Engineer: The target is a transglycosylase SLT domain-containing protein from Burkholderiales.

Target sequence: MKPLFLSSLLLSTMLMTSAPVVAFDLSNTPYHVVGTEKGLDPLLLYSVSLAESAFGSSEKGKIGPHAWTIRGNQAHYAASKEEAERTLRQYLDSGFNGVDVGLMQINVKWNGSRVSSPYELLDPMTNVRVAADVLNEAIASSPDDLILGIGRYHHWTEEARARNYGERVLAIYQNLKNLIKGEFR

Starting minibinder: SLEKEKLIKKLKKELKQIVREASPDGKVSKEDDELIDAMVKLLQVKASKLTIEKLKELIKDAKEIVRKYKADPEYDANDAFQEFHVKVRKKLQ

Structure prediction before any mutation:
Amino acid sequence: MKPLFLSSLLLSTMLMTSAPVVAFDLSNTPYHVVGTEKGLDPLLLYSVSLAESAFGSSEKGKIGPHAWTIRGNQAHYAASKEEAERTLRQYLDSGFNGVDVGLMQINVKWNGSRVSSPYELLDPMTNVRVAADVLNEAIASSPDDLILGIGRYHHWTEEARARNYGERVLAIYQNLKNLIKGEFR
Amino acid sequence: SLEKEKLIKKLKKELKQIVREASPDGKVSKEDDELIDAMVKLLQVKASKLTIEKLKELIKDAKEIVRKYKADPEYDANDAFQEFHVKVRKKLQ
Repeated sequence: MKPLFLSSLLLSTMLMTSAPVVAFDLSNTPYHVVGTEKGLDPLLLYSVSLAESAFGSSEKGKIGPHAWTIRGNQAHYAASKEEAERTLRQYLDSGFNGVDVGLMQINVKWNGSRVSSPYELLDPMTNVRVAADVLNEAIASSPDDLILGIGRYHHWTEEARARNYGERVLAIYQNLKNLIKGEFR
Repeated sequence: SLEKEKLIKKLKKELKQIVREASPDGKVSKEDDELIDAMVKLLQVKASKLTIEKLKELIKDAKEIVRKYKADPEYDANDAFQEFHVKVRKKLQ
């Protein structure tokens, strides 16, 4: 199980208590572009990216998705794309392809065939685009139960894990919607 | 199509039978059921993009994967589902 539980809880608390947070605007981001292309709510895509790659300090009010995240046997939050490429290369050269890449933590072993090269997953637009296809597929598998559908982004076969993930993503999503609504009301 | 829906429904029954035959107590566990459901749901989602011939090939793959899952304690339900998912994507390319 990924150690996302603690990060998700901390992130949710921070988002609820921040005032005044930088105006939350997803226009001109991959989430907006891809959400429009794929028929997905950009805020939902962003919420998944927070569940997957949130990084930073809650004390400094700077937690967000991290584009240069490589997760193999441990998490690497690279300072640059070039550093992330070197880290990814080290995993792949060692024969370890069970590595998660980028904003949406795309697994190379299981989802690498969606791109021509695993290094393409470091591009934020490509990463979110692949993730949106995965998410749409998951949601379509459970049209009457959105929690389970979203949860299948993370885990298809174990329903309890899928529901736990879906609940976490929707909690992040609702917290962000409430924060945005409070800012403009 | 109706033909594809019939093939997928038949597969669900066949996968449960494979599991029962491979299980010491003749039962389908919760984990077994969850794997079978996930594989069937994936095919249902993708059915409109698959020819009958490709669907039949994936049905054979699904049975083989479930047999491997029951035979190898190191090959768990997530491994089985993910391998099947890769095979489905390859048939769509």

Analyst: All structures and binding outcomes here are computed by a model, not measured.

Engineer: The first round makes D79Q and E83N in the binder's helix 4, where both acids graze the target's W110. What happens?

Analyst: Predicted binding is greatly reduced, with no reliable placement of the binder. Losing negative charge near the target's K109 may matter, but such faint contacts hardly explain it. The starting design remains the reference.

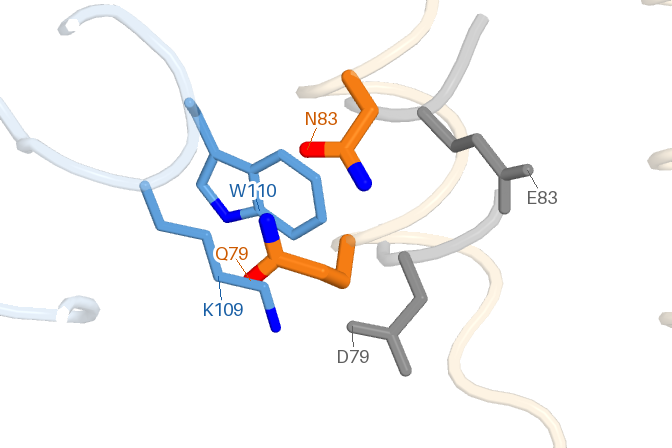
D79Q and E83N, overlaid on the earlier pose near the target's K109 and W110, with old side chains gray, new ones orange and target residues blue. Each close-up shows one of several predicted models, with close polar atoms joined by dashes; the discussion ignores those that don't recur across predictions.

Engineer: What about E34L and N78E? In helix 2, E34 sits near the target's like-charged E159; in helix 4, N78 rests against its H155.

Analyst: The pair is expected to help and becomes the reference. L34 meets the target's T157, while E78 hydrogen-bonds to H155, T157 and the backbone of W156 and T157. Glutamate's reach probably suits this loop, though relieving repulsion at 34 could also contribute.

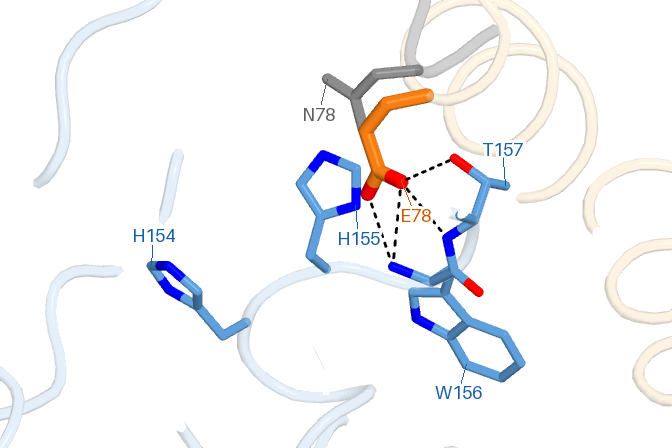
N78E beside the target's H155, W156 and T157.

Engineer: Next come L35Q and V86L. L35 now leans on the target's T157, and V86 on its W110.

Analyst: They are predicted to be very damaging, leaving no dependable pose. Glutamine may spoil a nonpolar contact, or leucine may crowd the tryptophan; the two can't be separated.

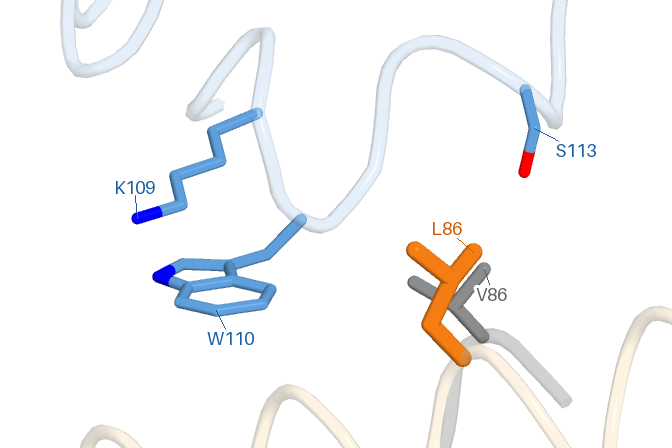
V86L near the target's K109, W110 and S113.

Engineer: And K46H alone? That helix 2 lysine lies against the target's E137 and forms a salt bridge with it.

Analyst: Predicted binding is greatly improved, making this the reference. H46 hydrogen-bonds to E137 and stays against it, and the binder's L42 joins in, although its R89 loses hydrogen bonds. A compact ring may fit here better than a long, flexible lysine.

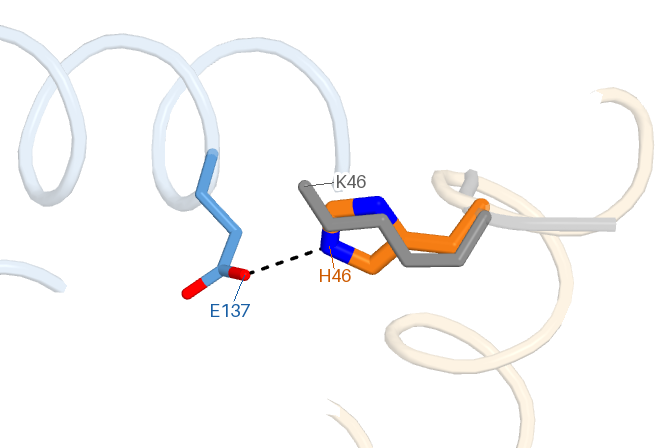
K46H beside the target's E137.

Engineer: How do A38L and V45I fare in helix 2? A38 touches the target's W156, and V45 its A140 and S141.

Analyst: They are expected to hurt. I45 keeps the same partners and L38 additionally reaches R152 and T157, but the binder's D37 loses its salt bridge to R152. The added bulk may push the helix out of place.

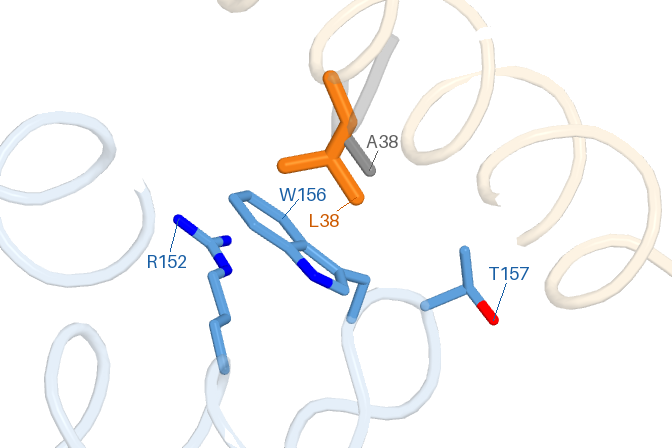
A38L among the target's R152, W156 and T157.

Engineer: Now L34E restores the original glutamate, alongside D79E. L34 contacts the target's T157, and D79 skims its W110.

Analyst: The predicted effect is positive, and both mutations enter the reference. The longer E79 settles against W110, and E34 touches E159 despite their like charges. Neither is isolated, but the result suggests that N78E drove the earlier gain.

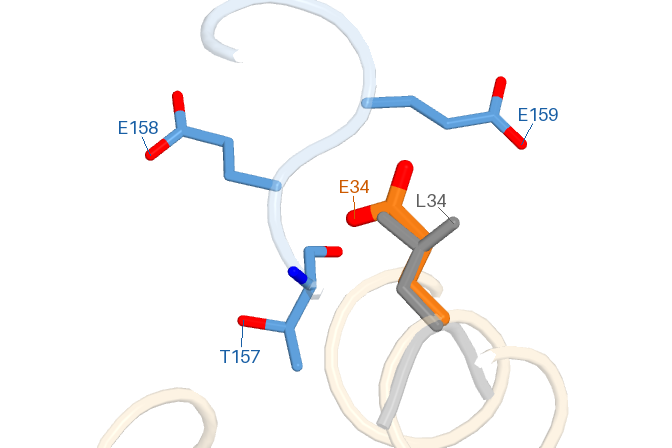
L34E near the target's T157, E158 and E159.

Engineer: What of D37N with Q82F? D37 holds the salt bridge to the target's R152, near E159, and Q82 lies on its W110.

Analyst: This is predicted to diminish binding sharply, and the pose moves. N37 has no lasting contact, F82 touches K109 and W110, and the binder's A38 leaves W156. Either the missing charge pair or the bulky ring could be responsible.

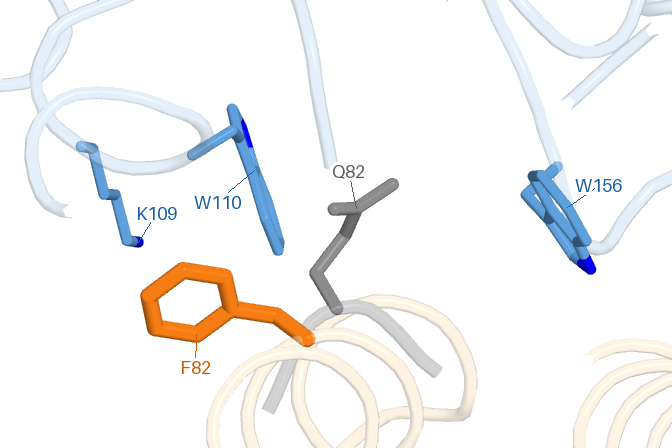
Q82F with the target's K109, W110 and W156.

Engineer: Then A77E and E78K? A77 sits against the target's T157, and E78 hydrogen-bonds into that same loop.

Analyst: Predicted binding is heavily reduced. K78 only brushes T157, and E77 lands near the target's acidic E158. Lysine cannot accept hydrogen bonds as glutamate does, so lost bonds and new repulsion probably combine.

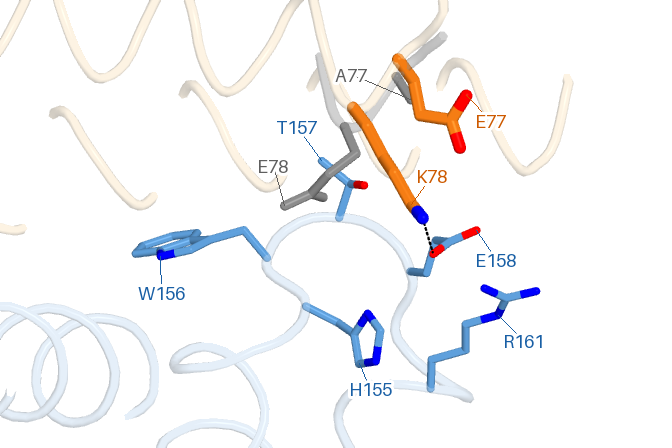
E78K and A77E along the target's loop from H155 to E158.

Engineer: Take V40L and H46F. V40 has no persistent target contact, while H46 touches and hydrogen-bonds to the target's E137.

Analyst: Predicted binding is essentially unchanged, so the reference stays. L40 also makes no lasting contact, and F46 rests on E137 without the hydrogen bond. That suggests the ring's fit matters more than the bond.

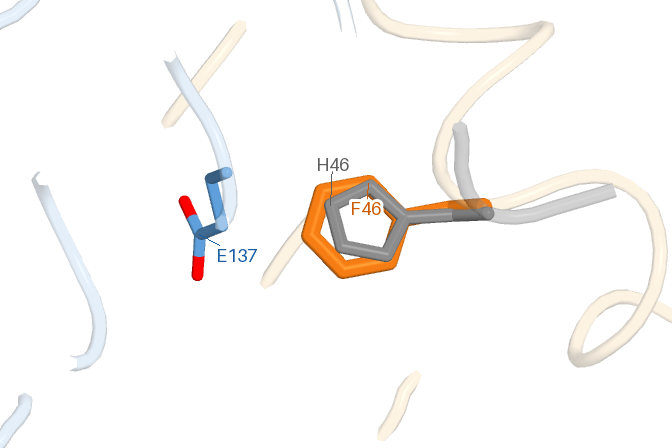
H46F beside the target's E137.

Engineer: What about E78Y and R89H? E78 grips the target's H155 to T157. R89, in helix 4, hydrogen-bonds to its S113 and W110 backbone and lies against R114.

Analyst: The predicted effect is negative. Y78 retains only contact with H155, and H89 only with R114. Both give up their hydrogen bonds, so either may carry the cost.

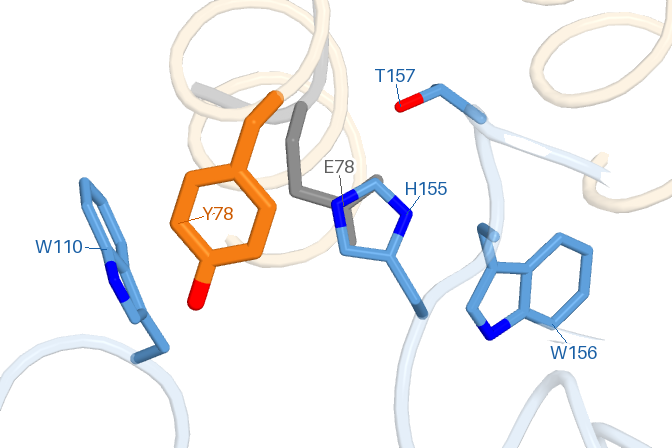
E78Y near the target's W110, H155, W156 and T157.

Engineer: Suppose E78Y comes with E79K instead, replacing the acids that meet the target's H155 loop and W110.

Analyst: That is expected to hurt too. Y78 turns to W110 and hydrogen-bonds there, while K79 finds no stable partner. The new bond apparently cannot make up for leaving the loop and losing E79's contact.

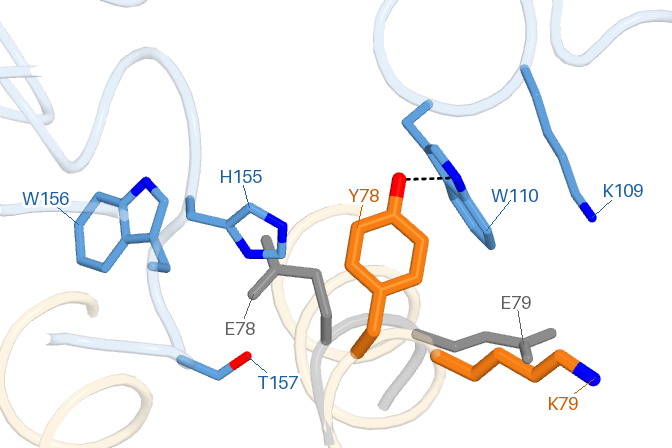
E78Y and E79K near the target's K109, W110 and H155 to T157.

Engineer: And H46F with E78Q? H46 bonds to the target's E137, and E78 to T157 and the loop backbone.

Analyst: Predicted binding is reduced. F46 still touches E137; Q78 keeps H155 contact and a bond to T157 but loses the backbone bonds. Since H46F was tolerated in another pairing, E78Q is the likelier cause, suggesting an amide cannot replace this carboxylate.

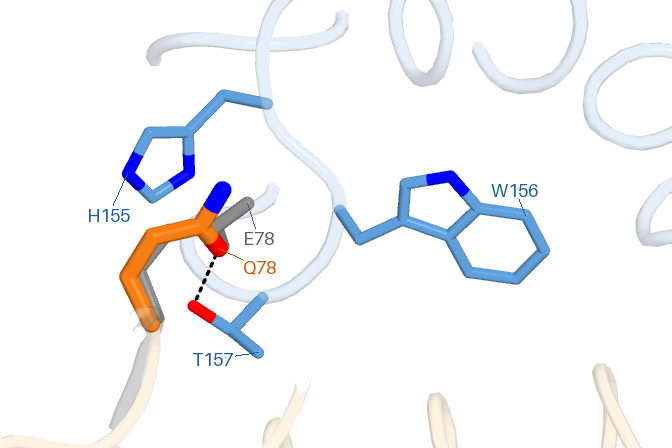
E78Q beside the target's H155, W156 and T157.

Engineer: Next are D72N and V86Q. D72, in a binder loop, has no regular target contact; V86 touches the target's W110.

Analyst: They are predicted to be tolerated, with no gain, and aren't kept. N72 remains unengaged. Q86 stays on W110 and bonds to K109's backbone, perhaps offsetting the bond the binder's R89 loses to W110's backbone.

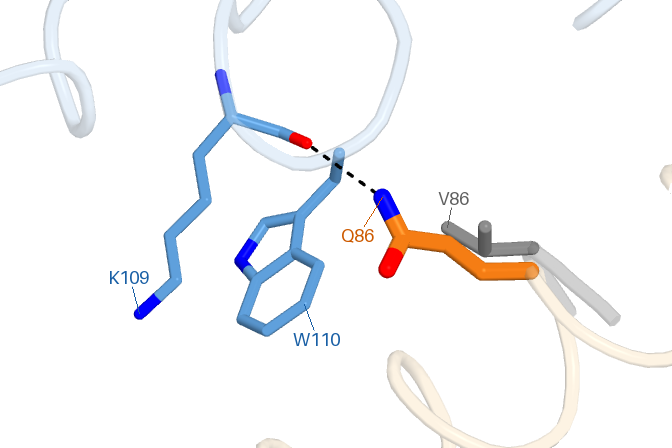
V86Q beside the target's K109 and W110.

Engineer: How about F81Q and R89K? F81, in helix 4, lies against the target's W156 and T157, and R89 bonds to its W110 backbone and S113.

Analyst: The predicted effect is strongly negative, and no trustworthy pose emerges. Glutamine lacks the broad aromatic face, and lysine lacks arginine's forked hydrogen-bonding group. Either loss could plausibly unseat the helix.

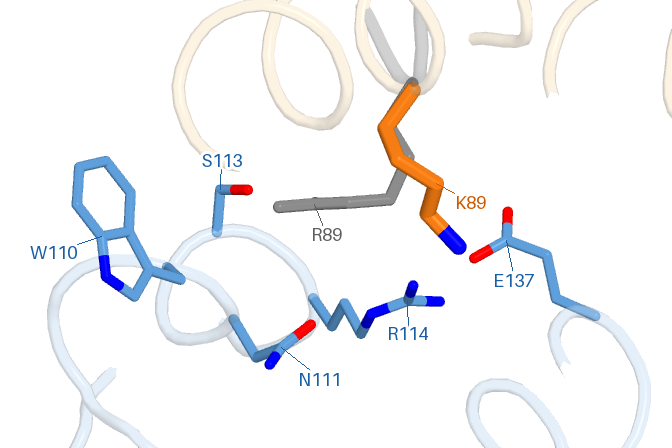
R89K, overlaid on the earlier pose, near the target's W110, S113 and R114.

Engineer: What happens with E34K and V45M? E34 touches the target's E159, and V45 its A140 and S141.

Analyst: They are expected to hurt badly. K34 forms a salt bridge with E159 and M45 extends to E137, but the binder's D37 loses R152 and its A38 loses W156. Helix 2 seems to be displaced, at a cost the new charge pair doesn't cover.

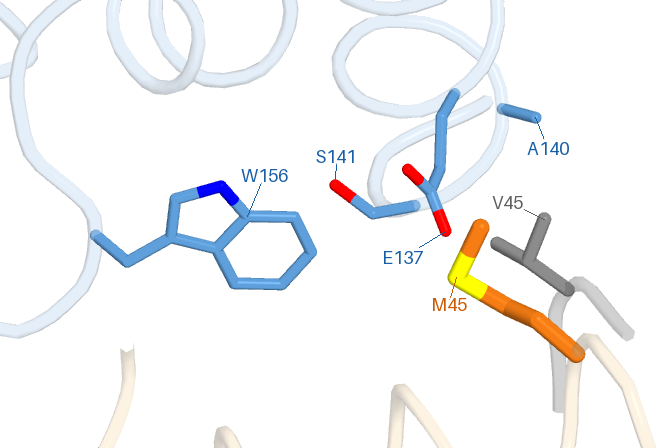
V45M among the target's E137, A140, S141 and W156.

Engineer: And A38E with E78D? A38 nestles against the target's W156, and E78 bonds to the backbone there.

Analyst: Predicted binding is drastically reduced, with no credible docking arrangement. Aspartate may be too short to reach the loop, and glutamate at 38 would force a charge against the tryptophan. Their shares are unknown.

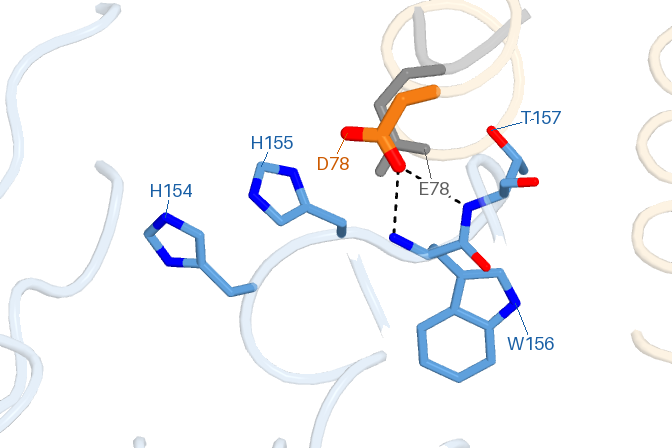
E78D near the target's H155, W156 and T157.

Engineer: What about E34S and L42W? E34 contacts the target's E159, while L42, in helix 2, spans its E137 and W156.

Analyst: They are predicted to be damaging. S34 touches T157 and W42 keeps leucine's partners, but the binder's H46 and H85 lose their hydrogen bonds to E137. The large indole may crowd that site.

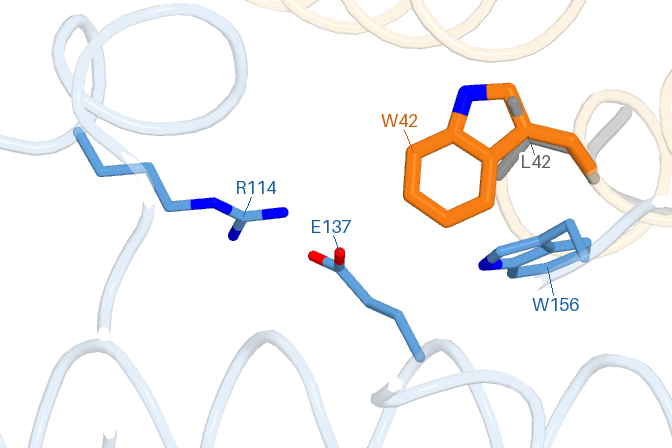
L42W among the target's R114, E137 and W156.

Engineer: Which design comes out best overall?

Analyst: The reference from round six, carrying K46H, N78E and D79E. Its predicted binding is greatly improved over the start, and its interface is modelled confidently.

Final sequence: SLEKEKLIKKLKKELKQIVREASPDGKVSKEDDELIDAMVKLLQVHASKLTIEKLKELIKDAKEIVRKYKADPEYDAEEAFQEFHVKVRKKLQ

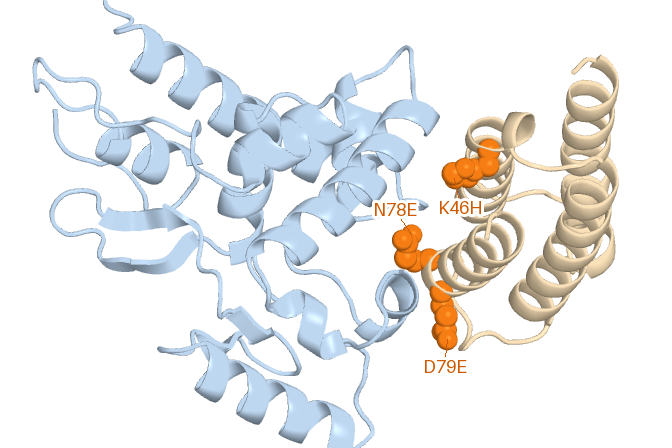
The final complex, with the target pale blue, the binder pale orange and the side chains that differ from the start as orange spheres.

Engineer: So what does this target want from a binder?

Analyst: The predictions favor glutamate at binder position 78, hydrogen-bonding into the target's H155 to T157 loop, and a ring at 46 against its E137, which the binder's H85 also bonds. Around the target's W156 and T157, they favor nonpolar side chains: small A38 and A77, medium L35 and L42, and aromatic F81. They also favor binder D37 pairing with target R152, V45 against A140 and S141, E79 and Q82 along W110, and R89 reaching S113.

They disfavor replacing E78, enlarging 38, 42 or 45, and removing the acids at 37, 79 or 83, though these lessons come from paired mutations. A new salt bridge or extra contact does not by itself improve predicted binding, particularly when existing contacts are lost.